User: The target is a DUF5666 domain-containing protein from Nitrospirota, possibly just one domain: MMRRLFGILFFLVLFSPVSWAHEGSAHIMGTVTEIAADHVVVQTTDAKTVTIKTTAKTSYRTTKEASSRDALKVGHRVVAEVTKDATGMTASELRFSSVPPKPGAH
The starting binder is an antibody Fv: VH: QVQLKESGPGLVAPSQSLSITCTVSGFPLTIYEDHWVRQPPGKGLEWLGVIYSGGGTGYNSALMSRVSISKDNSKSQVFLKMKSLQTDDTAMYYCARLLLDDEVLAYSIDYWGQGTSVTVSS VL: QAVVTQESALTTSPGETVTLTCRSSTGAVALGPDANWVQEKPDHLFTGLIGGMGTGLPGVPARFSGSLIGDKAALTITGAQTEDEAIYFCALWVFYSLVFGGGTKLTVL

A model of the two together, with the target as the first chain:
């Protein structure tokens, strides 16, 4: 019976059953204002500016198919799936429109 | 024809876990996102989270320690799991489809399930 | 955390034009097509009305339109009808989250 173990369990209050760990991604939507070697800058729909890191593991796609970093341009609207860590936000995926950015985009 | 249908337990005791299945038809989960929303009696809508077409998830920060979303693309099913239920988790629970419009890259919430009632009571 | 604010209730008459508004507590609604509008009719019947870019969704009457007015998202019903009596929710993407407004109860008398 599982109850016989309780004498030892008492000192490990923080030893809970595994919480549902969420590798929750955040979803950032906006317009690309800068593309650099290791990050992109996005103006969000609520007028904030966010810097999103990119790595060799970052995937790039349109809503229809896989794409590449070279196809991403300043002025593209994007949806970024990001994870947050101690160093900031890192994109696991950047999804962007297959339509070219409008003229005069930043 | 696009349809979403929630199926859940109806009545749950406090401190127990909730599992709801959203069965979809007429569209692939590999293209569309599935979002979960609840409405407590006499109140507005509360977003719980999303599973994206690629399988990543996002959650309401107030609830993320208690909520988990997963899916099976081949069965056209999305699963909401929620633990440690209390009486204020009593609500109608909905799944809703979102499409990311390719041309303008903007979201549209177009189809909703009819909802499933969950009552948390002893 | 962002709060999305809507009028709690509005009254109009058949044939009139009515505009519902939606704003974010974090400031102006950005120039973005991301505001969505959802209609709730009796017995918890939810229907999408306006999607991104103010796009009328399939099957939605043309009298419904979405726009930006100043720092707010707006839903305009041009020539309201008695069947438009419902609760209208706006939904905004605010950073990480989809945030719903409190809903506007529209009465058509």
């Amino acid at each position: 019976m599982m109850r016989r173990l309780f004498g030892i369990l008492f000192f490990l209050v923080l030893f809970s059953p595994v919480s549902w760990a969420h590798e929750g991604s955040a979803h950032i939507m906006g317009t690309v204002t800068e593309i650099a070697a290791d990050h992109v800058v996005v103006q969000t729909t609520d007028a904030k500016t966010v810097t999103i890191k990119t790595t060799a593991k970052t995937s790039y796609r349109t809503t229809k198919e896989a794409s590449s970093r070279d196809a991403l341009k300043v002025g593209h609207r994007v949806v970024a799936e990001v994870t947050k860590d101690a160093t900031g936000m890192t994109a696991s995926e950047l999804r962007f429109s297959s339509v070219p950015p409008k003229p005069g985009a930043h | 024809q696009v349809q979403l249908k929630e199926s859940g337990p109806g009545l749950v005791a406090p401190s127990q876990s909730l599992s709801i299945t959203c069965t979809v038809s007429g569209f692939p989960l590999t293209i569309y996102e599935d979002h979960w929303v609840r409405q407590p009696p006499g109140k507005g809508l509360e977003w719980l989270g999303v599973i994206y077409s690629g399988g990543g998830t996002g959650y309401n920060s107030a609830l993320m320690s208690r909520v988990s979303i997963s899916k099976d693309n081949s069965k056209s099913q999305v699963f909401l799991k929620m633990k440690s239920l209390q009486t204020d988790d009593t609500a109608m629970y909905y799944c809703a489809r979102l499409l990311l419009d390719d041309e303008v890259l903007a979201y549209s919430i177009d189809y909703w399930g009819q909802g499933t009632s969950v009552t948390v009571s002893s | 955390q962002a709060v999305v604010t809507q009028e709690s209730a509005l009254t109009t008459s058949p044939g009139e034009t009515v505009t519902l508004t939606c704003r974010s507590s974090t400031g102006a609604v950005a120039l973005g097509p991301d505001a969505n509008w959802v209609q709730e009719k009796p017995d918890h019947l939810f229907t999408g009305l306006i999607g991104g870019m103010g796009t009328g969704l399939p099957g939605v009457p043309a009298r419904f339109s979405g726009s930006l007015i100043g720092d707010k998202a707006a839903l305009t019903i041009t020539g309201a009808q008695t069947e438009d009596e419902a609760i209208y929710f706006c939904a905004l993407w605010v950073f990480y989250s989809l945030v719903f407004g409190g809903g506007t109860k529209l009465t058509v008398l």
What is the site like?

Model: It combines strands, including Ala26 to Met29, Arg77 to Val79 and Arg95 to Phe96, with loops around Thr45, Thr63 and Ser98. Binder residues are marked HC or LC for heavy or light chain, and unmarked residues are the target's. Numbering is sequential along each chain. All structures and outcomes here are computed, and none is measured. Each variant is built on and compared with the incumbent, the best design so far.

User: What does HC Val104Thr/LC Leu31Gly do, in CDR-H3 and CDR-L1?

Model: The starting design has no reliable placement, so the old contacts are unknown. The variant ranks better and becomes the incumbent. HC Thr104 grazes Arg77, while LC Gly31 makes no lasting contact. Such sparse contacts don't explain the gain.

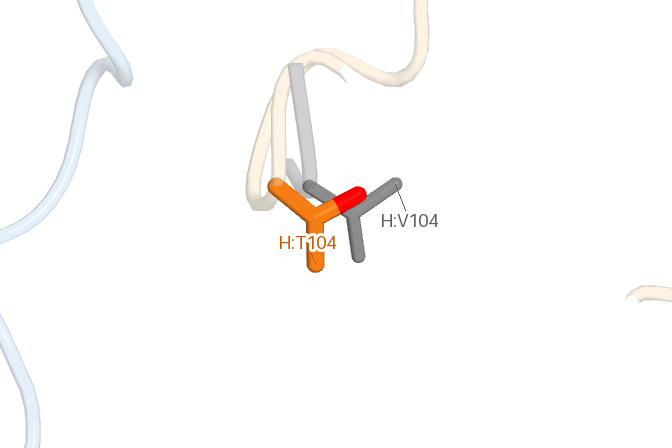
HC Val104Thr is shown with the old side chain gray and the new one orange, while target residues, blue in close-ups, are too distant to draw. In every panel, a dashed line is a polar contact in that particular model; the text counts only contacts that most of the models share.

User: And HC Gly54Ser/LC Pro33Ala, in CDR-H2 and CDR-L1? Neither old residue holds a contact.

Model: Computed binding goes up sharply, and both mutations carry forward. HC Ser54 hydrogen-bonds to Glu81, HC Tyr52 bonds to the His27 backbone, and HC Leu100 meets Val79. LC Ala33 makes no lasting contact, though removing proline may relax its loop. Either mutation could be responsible.

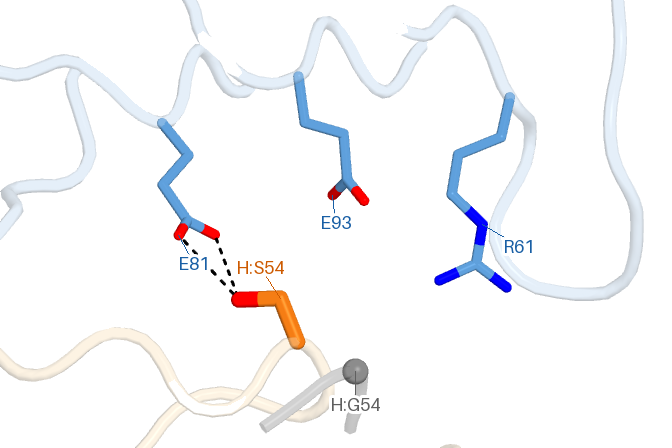
HC Gly54Ser is shown with Arg61, Glu81 and Glu93.

User: What about HC Ile31Asp/HC Tyr107Phe? The CDR-H1 isoleucine has no regular partner, and the CDR-H3 tyrosine rests on Met29.

Model: This ranks better and is the new incumbent. HC Asp31 remains unengaged, and HC Phe107 only brushes Met29 and Arg77. Hydrogen bonds move from CDR-H2 to other loops: HC Asp102 now bonds to Thr63, LC Thr26 to Asp46, and LC Trp93 to the His27 backbone. The benefit may therefore be indirect.

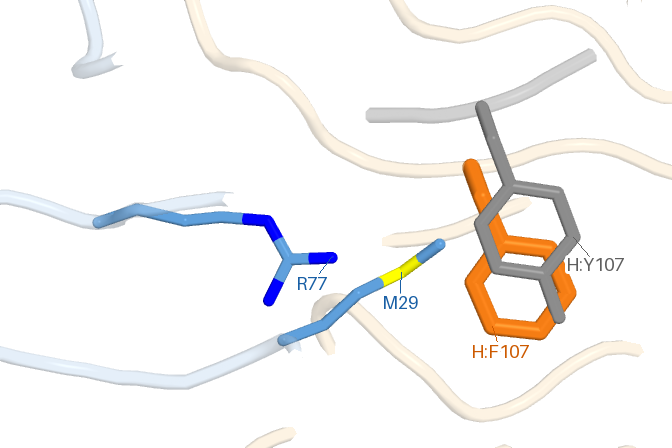
HC Tyr107Phe is shown with Met29 and Arg77.

User: How does HC Ser53Asp/LC Phe95Tyr fare? The CDR-H2 serine is free of stable contacts, and the CDR-L3 phenylalanine sits against Ile28, Val50 and Met89.

Model: It ranks far worse, so the incumbent stays. HC Asp53 gains a salt bridge with Arg95, but LC Tyr95 loses Ile28, and LC Val94 leaves Asp46. A hydroxyl may fit poorly in that hydrophobic patch, though the mutations aren't separated.

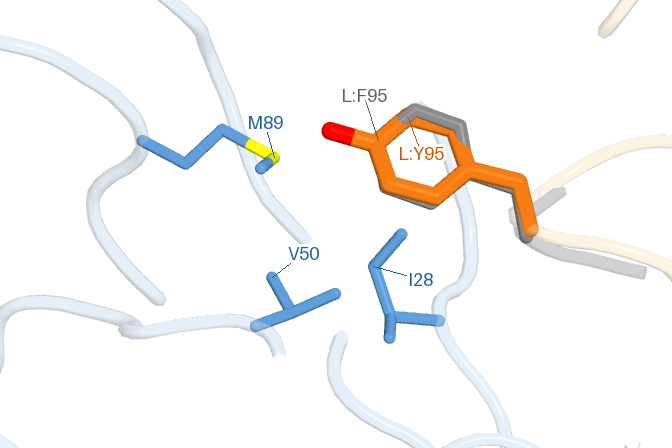
LC Phe95Tyr is shown with Ile28, Val50 and Met89.

User: Take HC Tyr52Ile/HC Phe107Leu. The tyrosine lies against His27, and the phenylalanine skims Met29 and Arg77.

Model: Computed binding goes down a long way. HC Leu107 settles against Met29, but HC Ile52 only skims His27 and Glu81. The binder repositions, and HC Glu103 loses its backbone bond with Ser98. Perhaps isoleucine cannot support histidine as a flat ring does.

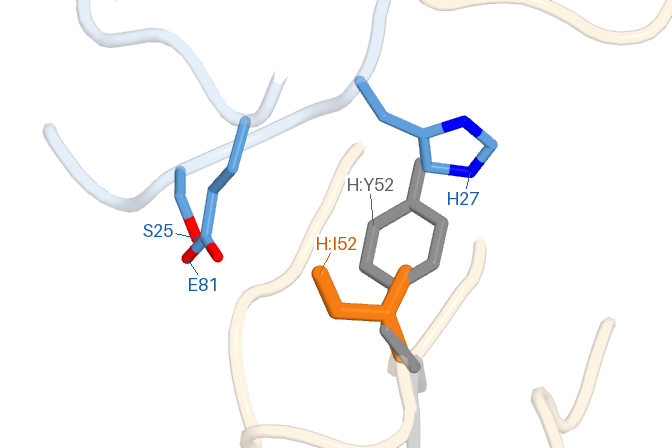
HC Tyr52Ile is shown with Ser25, His27 and Glu81.

User: And HC Tyr52Leu/LC Trp93Gln? Both old residues meet His27, the CDR-L3 tryptophan by bonding to its backbone. That tryptophan also touches Met29 and bonds to Thr45 through its own backbone.

Model: The pair ranks far worse. HC Leu52 contacts His27 and Glu81. LC Gln93 keeps Met29 and Thr45 but loses the His27 bond, and several CDR-H3 contacts disappear. The rings may help orient the binder, but their shares are unclear.

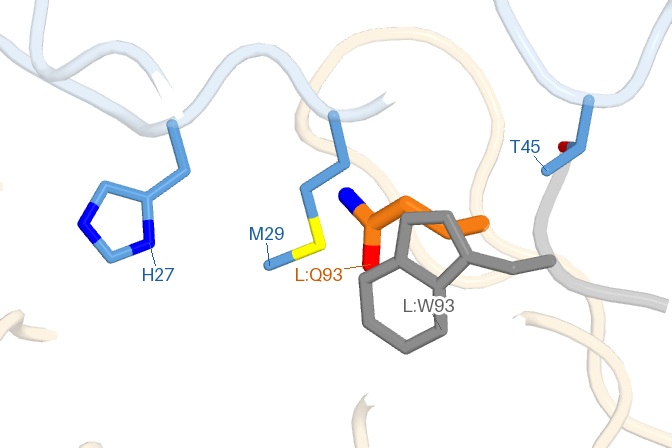
LC Trp93Gln is shown with His27, Met29 and Thr45.

User: What happens with HC Tyr52Glu/HC Glu103Ile? The tyrosine covers His27, and the CDR-H3 glutamate pairs backbone to backbone with Ser98.

Model: Computed binding goes down steeply. The variant has no reliable placement, so no new contacts can be read. An acid near Glu81 might be repelled, or isoleucine might disturb the loop.

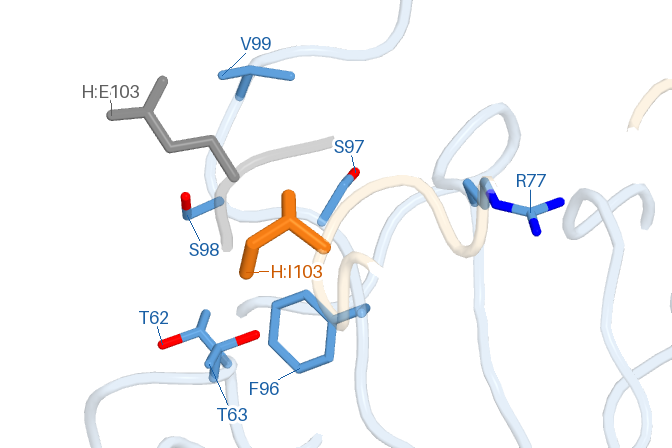
HC Glu103Ile, laid onto the earlier design's pose, is shown with Thr63, Arg77, Ser97 and Ser98.

User: How about HC Leu100Met/LC Gly32Glu? The CDR-H3 leucine leans on Met29, and the CDR-L1 glycine grazes His106.

Model: The ranking is about level, and the incumbent remains. HC Met100 keeps Met29, plausibly because it is similarly hydrophobic. LC Glu32 forms a salt bridge with Lys102, near the target's C-terminus, where an exposed charge pair may be worth little.

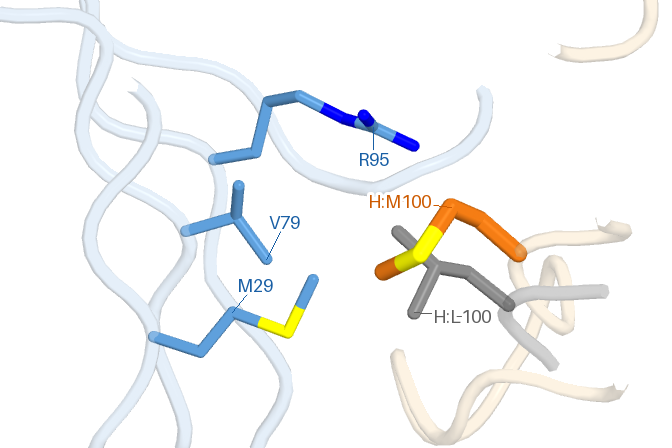
HC Leu100Met is shown with Met29, Val79 and Arg95.

User: What of LC Gly31Glu/LC Asp34Asn, both in CDR-L1? The glycine brushes Thr45. The aspartate nestles against Thr45, hydrogen-bonds to it and forms a salt bridge with Arg77.

Model: This one ranks worse. LC Glu31 reaches Lys102, and LC Asn34 keeps only a hydrogen bond to Arg77. LC Ala30 also loses Thr45 and Ala47. Either the missing charge or the loss of glycine's flexibility could loosen the loop.

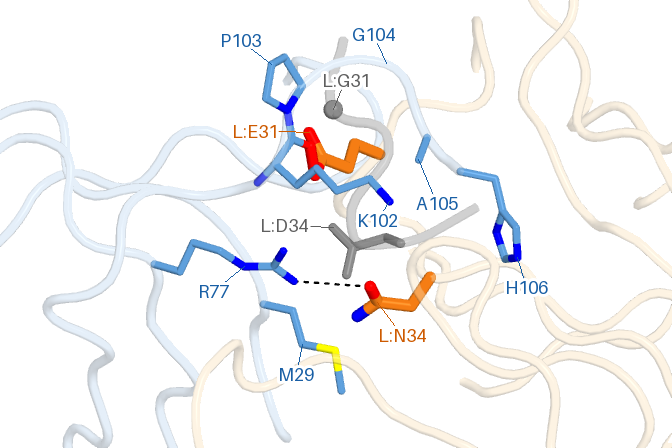
LC Gly31Glu/LC Asp34Asn is shown with Met29, Arg77, Lys102 and His106.

User: And LC Gly32Thr/LC Gly54Asp, the latter in CDR-L2? Both glycines just reach His106.

Model: Computed binding is essentially unchanged. LC Thr32 lightly touches Thr31, Thr45 and Arg77, and LC Asp54 finds no partner. Hydrogen bonds gained in CDR-H2 may offset those lost in CDR-L1.

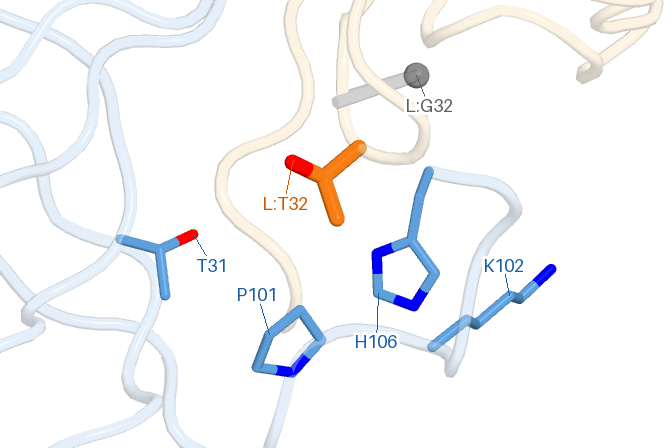
LC Gly32Thr is shown with Thr31, Pro101, Lys102 and His106.

User: What does HC Thr104Asp/LC Ala33Gln do? The threonine skims Arg77, Ser97 and Val99, and the alanine now rests on Arg77.

Model: It ranks much worse. HC Asp104 bonds to Arg77 through its backbone, with no salt bridge. LC Gln33 bonds to the Thr45 backbone, while LC Ala30 loses its bond there and HC Glu103 its bond with Ser98. The bulkier or charged replacements may unsettle the loops around Arg77.

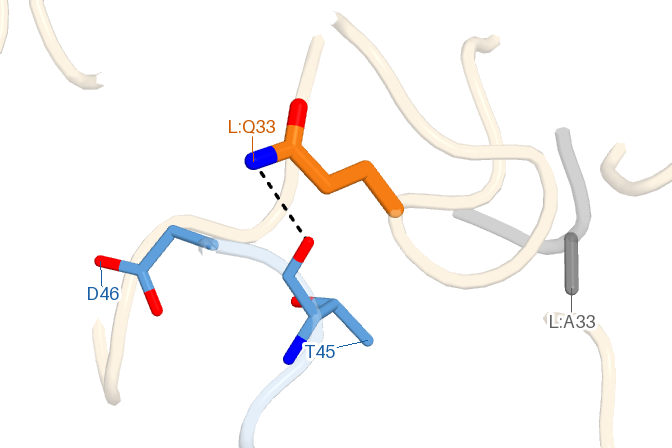
LC Ala33Gln is shown with Thr45 and Asp46, the old binder laid onto the new pose.

User: And HC Ser54Glu/LC Gly54Lys? The serine now only grazes Glu81, and the glycine His106.

Model: The variant ranks about even with the incumbent, which stays. HC Glu54 makes a salt bridge with Arg61, and LC Lys54 has no lasting contact. Both positions seem peripheral enough to accept a charge without profiting from it.

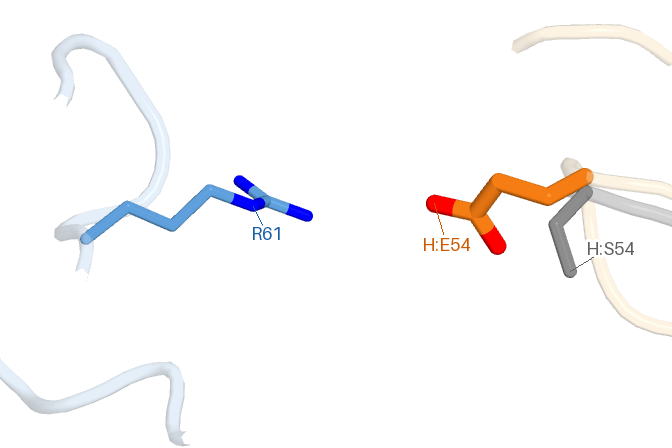
HC Ser54Glu is shown with Arg61, the old binder laid onto the new pose.

User: Consider HC Leu105Gln/LC Phe95Tyr. The CDR-H3 leucine bonds to Arg77 through its backbone and fits among Arg77, Val78, Val79, Arg95, Phe96 and Ser97. The phenylalanine meets Ile28, Val50 and Met89.

Model: Computed binding goes down heavily. HC Gln105 hydrogen-bonds to Arg77, Ser97 and Val99 but abandons the hydrophobic contacts. LC Tyr95 leaves its patch for a backbone bond to Asp46, and the binder moves. Polar bonds apparently fail to replace buried nonpolar surface, though either mutation could dominate.

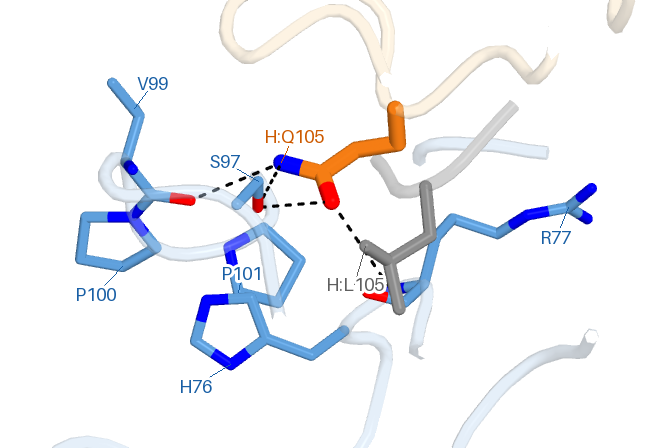
HC Leu105Gln is shown with Arg77, Ser97 and Val99, the old binder laid onto the new pose.

User: What about HC Leu105Asp/LC Gly54Leu? The leucine fills that same pocket, and the glycine brushes His106.

Model: The result ranks far worse. HC Asp105 keeps only a contact with Arg77 and a hydrogen bond to Ser97. The binder reorients, and HC Asp102 loses Thr63 and Lys64. LC Leu54 finds no partner, and that position tolerates aspartate and lysine, so the emptied pocket is the likelier cause.

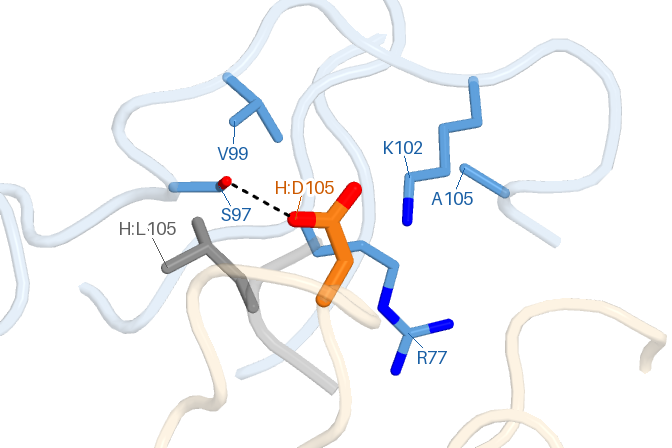
HC Leu105Asp is shown with Arg77, Ser97 and Val99, the old binder laid onto the new pose.

User: How does HC Tyr52Asn/HC Thr57Asn do, both in CDR-H2? The tyrosine lies against His27, and the threonine skims Ser25.

Model: Computed binding goes down. HC Asn52 trades His27 for a hydrogen bond to Glu81, and HC Asn57 makes only glancing contacts. Every variant replacing this tyrosine loses ground, which suggests the ring matters, although each carries a second mutation.

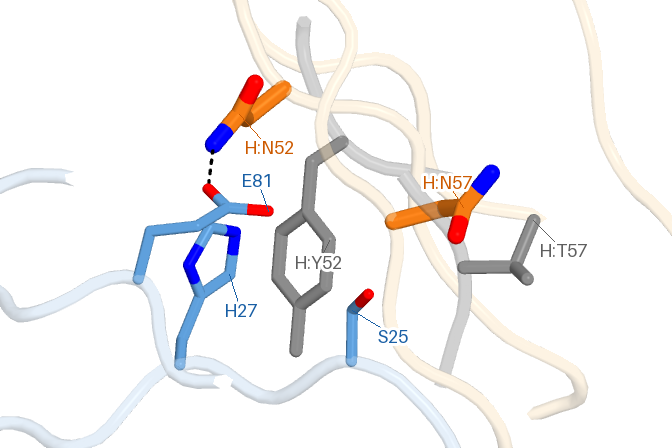
HC Tyr52Asn/HC Thr57Asn is shown with Ser25, His27 and Glu81.

User: And HC Ala106Ser/LC Val94Ala? The CDR-H3 alanine grazes Arg77, and the CDR-L3 valine presses against Asp46.

Model: It ranks worse than the incumbent. HC Ser106 still grazes Arg77, while LC Ala94 hardly reaches Asp46, and LC Ala30 loses Ala47. The smaller side chain may leave that target loop less supported.

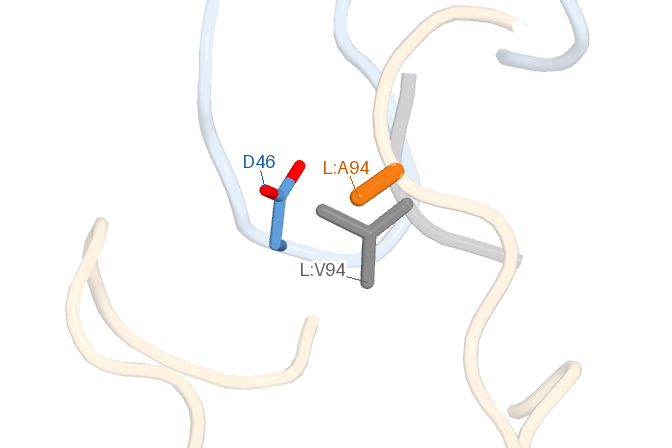
LC Val94Ala is shown with Asp46.

User: What happens with LC Gly27Thr/LC Phe95His? The CDR-L1 glycine brushes Asp46, and the phenylalanine covers Ile28, Val50 and Met89.

Model: Here computed binding goes down. LC Thr27 contacts Asp46, but LC Thr26 and LC Ala30 lose hydrogen bonds. LC His95 leaves the hydrophobic patch for Lys48. As with tyrosine, a more polar ring seems ill suited there.

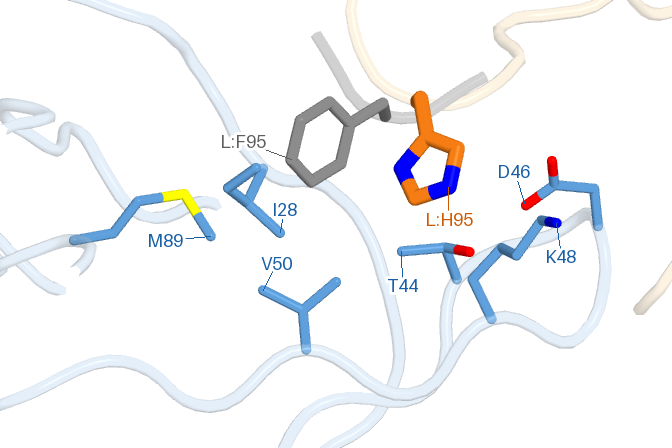
LC Phe95His is shown with Ile28, Lys48, Val50 and Met89.

User: And HC Leu100Ile/HC Leu105Ser? One leucine rests on Met29, and the other occupies the pocket by Val79 and Phe96.

Model: The variant ranks far worse and cannot be placed reliably. Serine is probably too small and polar for the pocket, in line with glutamine and aspartate, though isoleucine's branching may contribute.

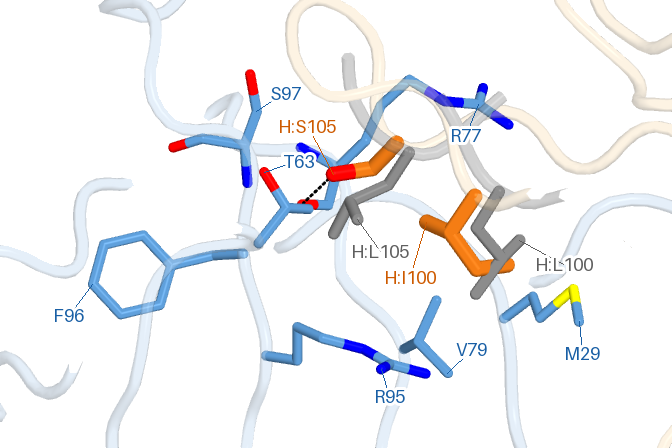
HC Leu100Ile/HC Leu105Ser is shown with Met29, Arg77, Val79 and Phe96.

User: Which design is best overall?

Model: The one carrying HC Ile31Asp/HC Gly54Ser/HC Val104Thr/HC Tyr107Phe/LC Leu31Gly/LC Pro33Ala. It ranks far better than the start, and its predicted interface is moderately confident.
Its sequence is: VH: QVQLKESGPGLVAPSQSLSITCTVSGFPLTDYEDHWVRQPPGKGLEWLGVIYSSGGTGYNSALMSRVSISKDNSKSQVFLKMKSLQTDDTAMYYCARLLLDDETLAFSIDYWGQGTSVTVSS VL: QAVVTQESALTTSPGETVTLTCRSSTGAVAGGADANWVQEKPDHLFTGLIGGMGTGLPGVPARFSGSLIGDKAALTITGAQTEDEAIYFCALWVFYSLVFGGGTKLTVL

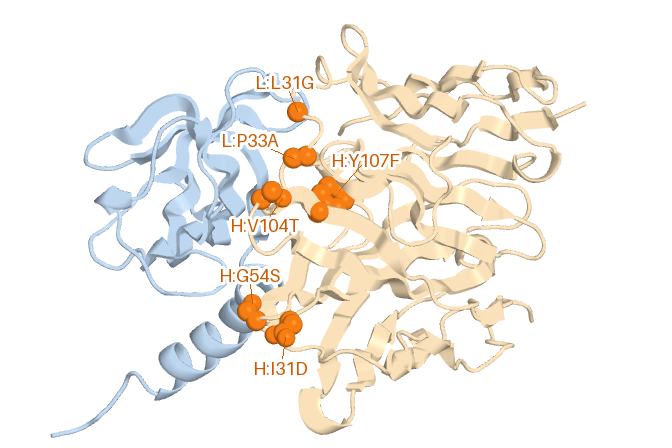
The final complex is shown with the target pale blue, the binder pale orange and the side chains that differ from the start as orange spheres.

User: What does this target want from a binder?

Model: The predictions favor hydrophobic anchors: leucine at HC 105 in the pocket by Val78, Val79 and Phe96, and phenylalanine at LC 95 against Ile28, Val50 and Met89. Around His27 and Met29, they favor tyrosine at HC 52, tryptophan at LC 93, and leucine or methionine at HC 100. They also favor aspartate at LC 34 opposite Arg77, valine at LC 94 against Asp46, and small residues at LC 31 and LC 33, which may preserve CDR-L1's backbone bonds around Thr45.

They disfavor polar replacements at the anchors and removal of the aromatic rings, while added salt bridges at the rim bring no computed gain. Because the mutations all come in pairs, each single-position preference remains an inference.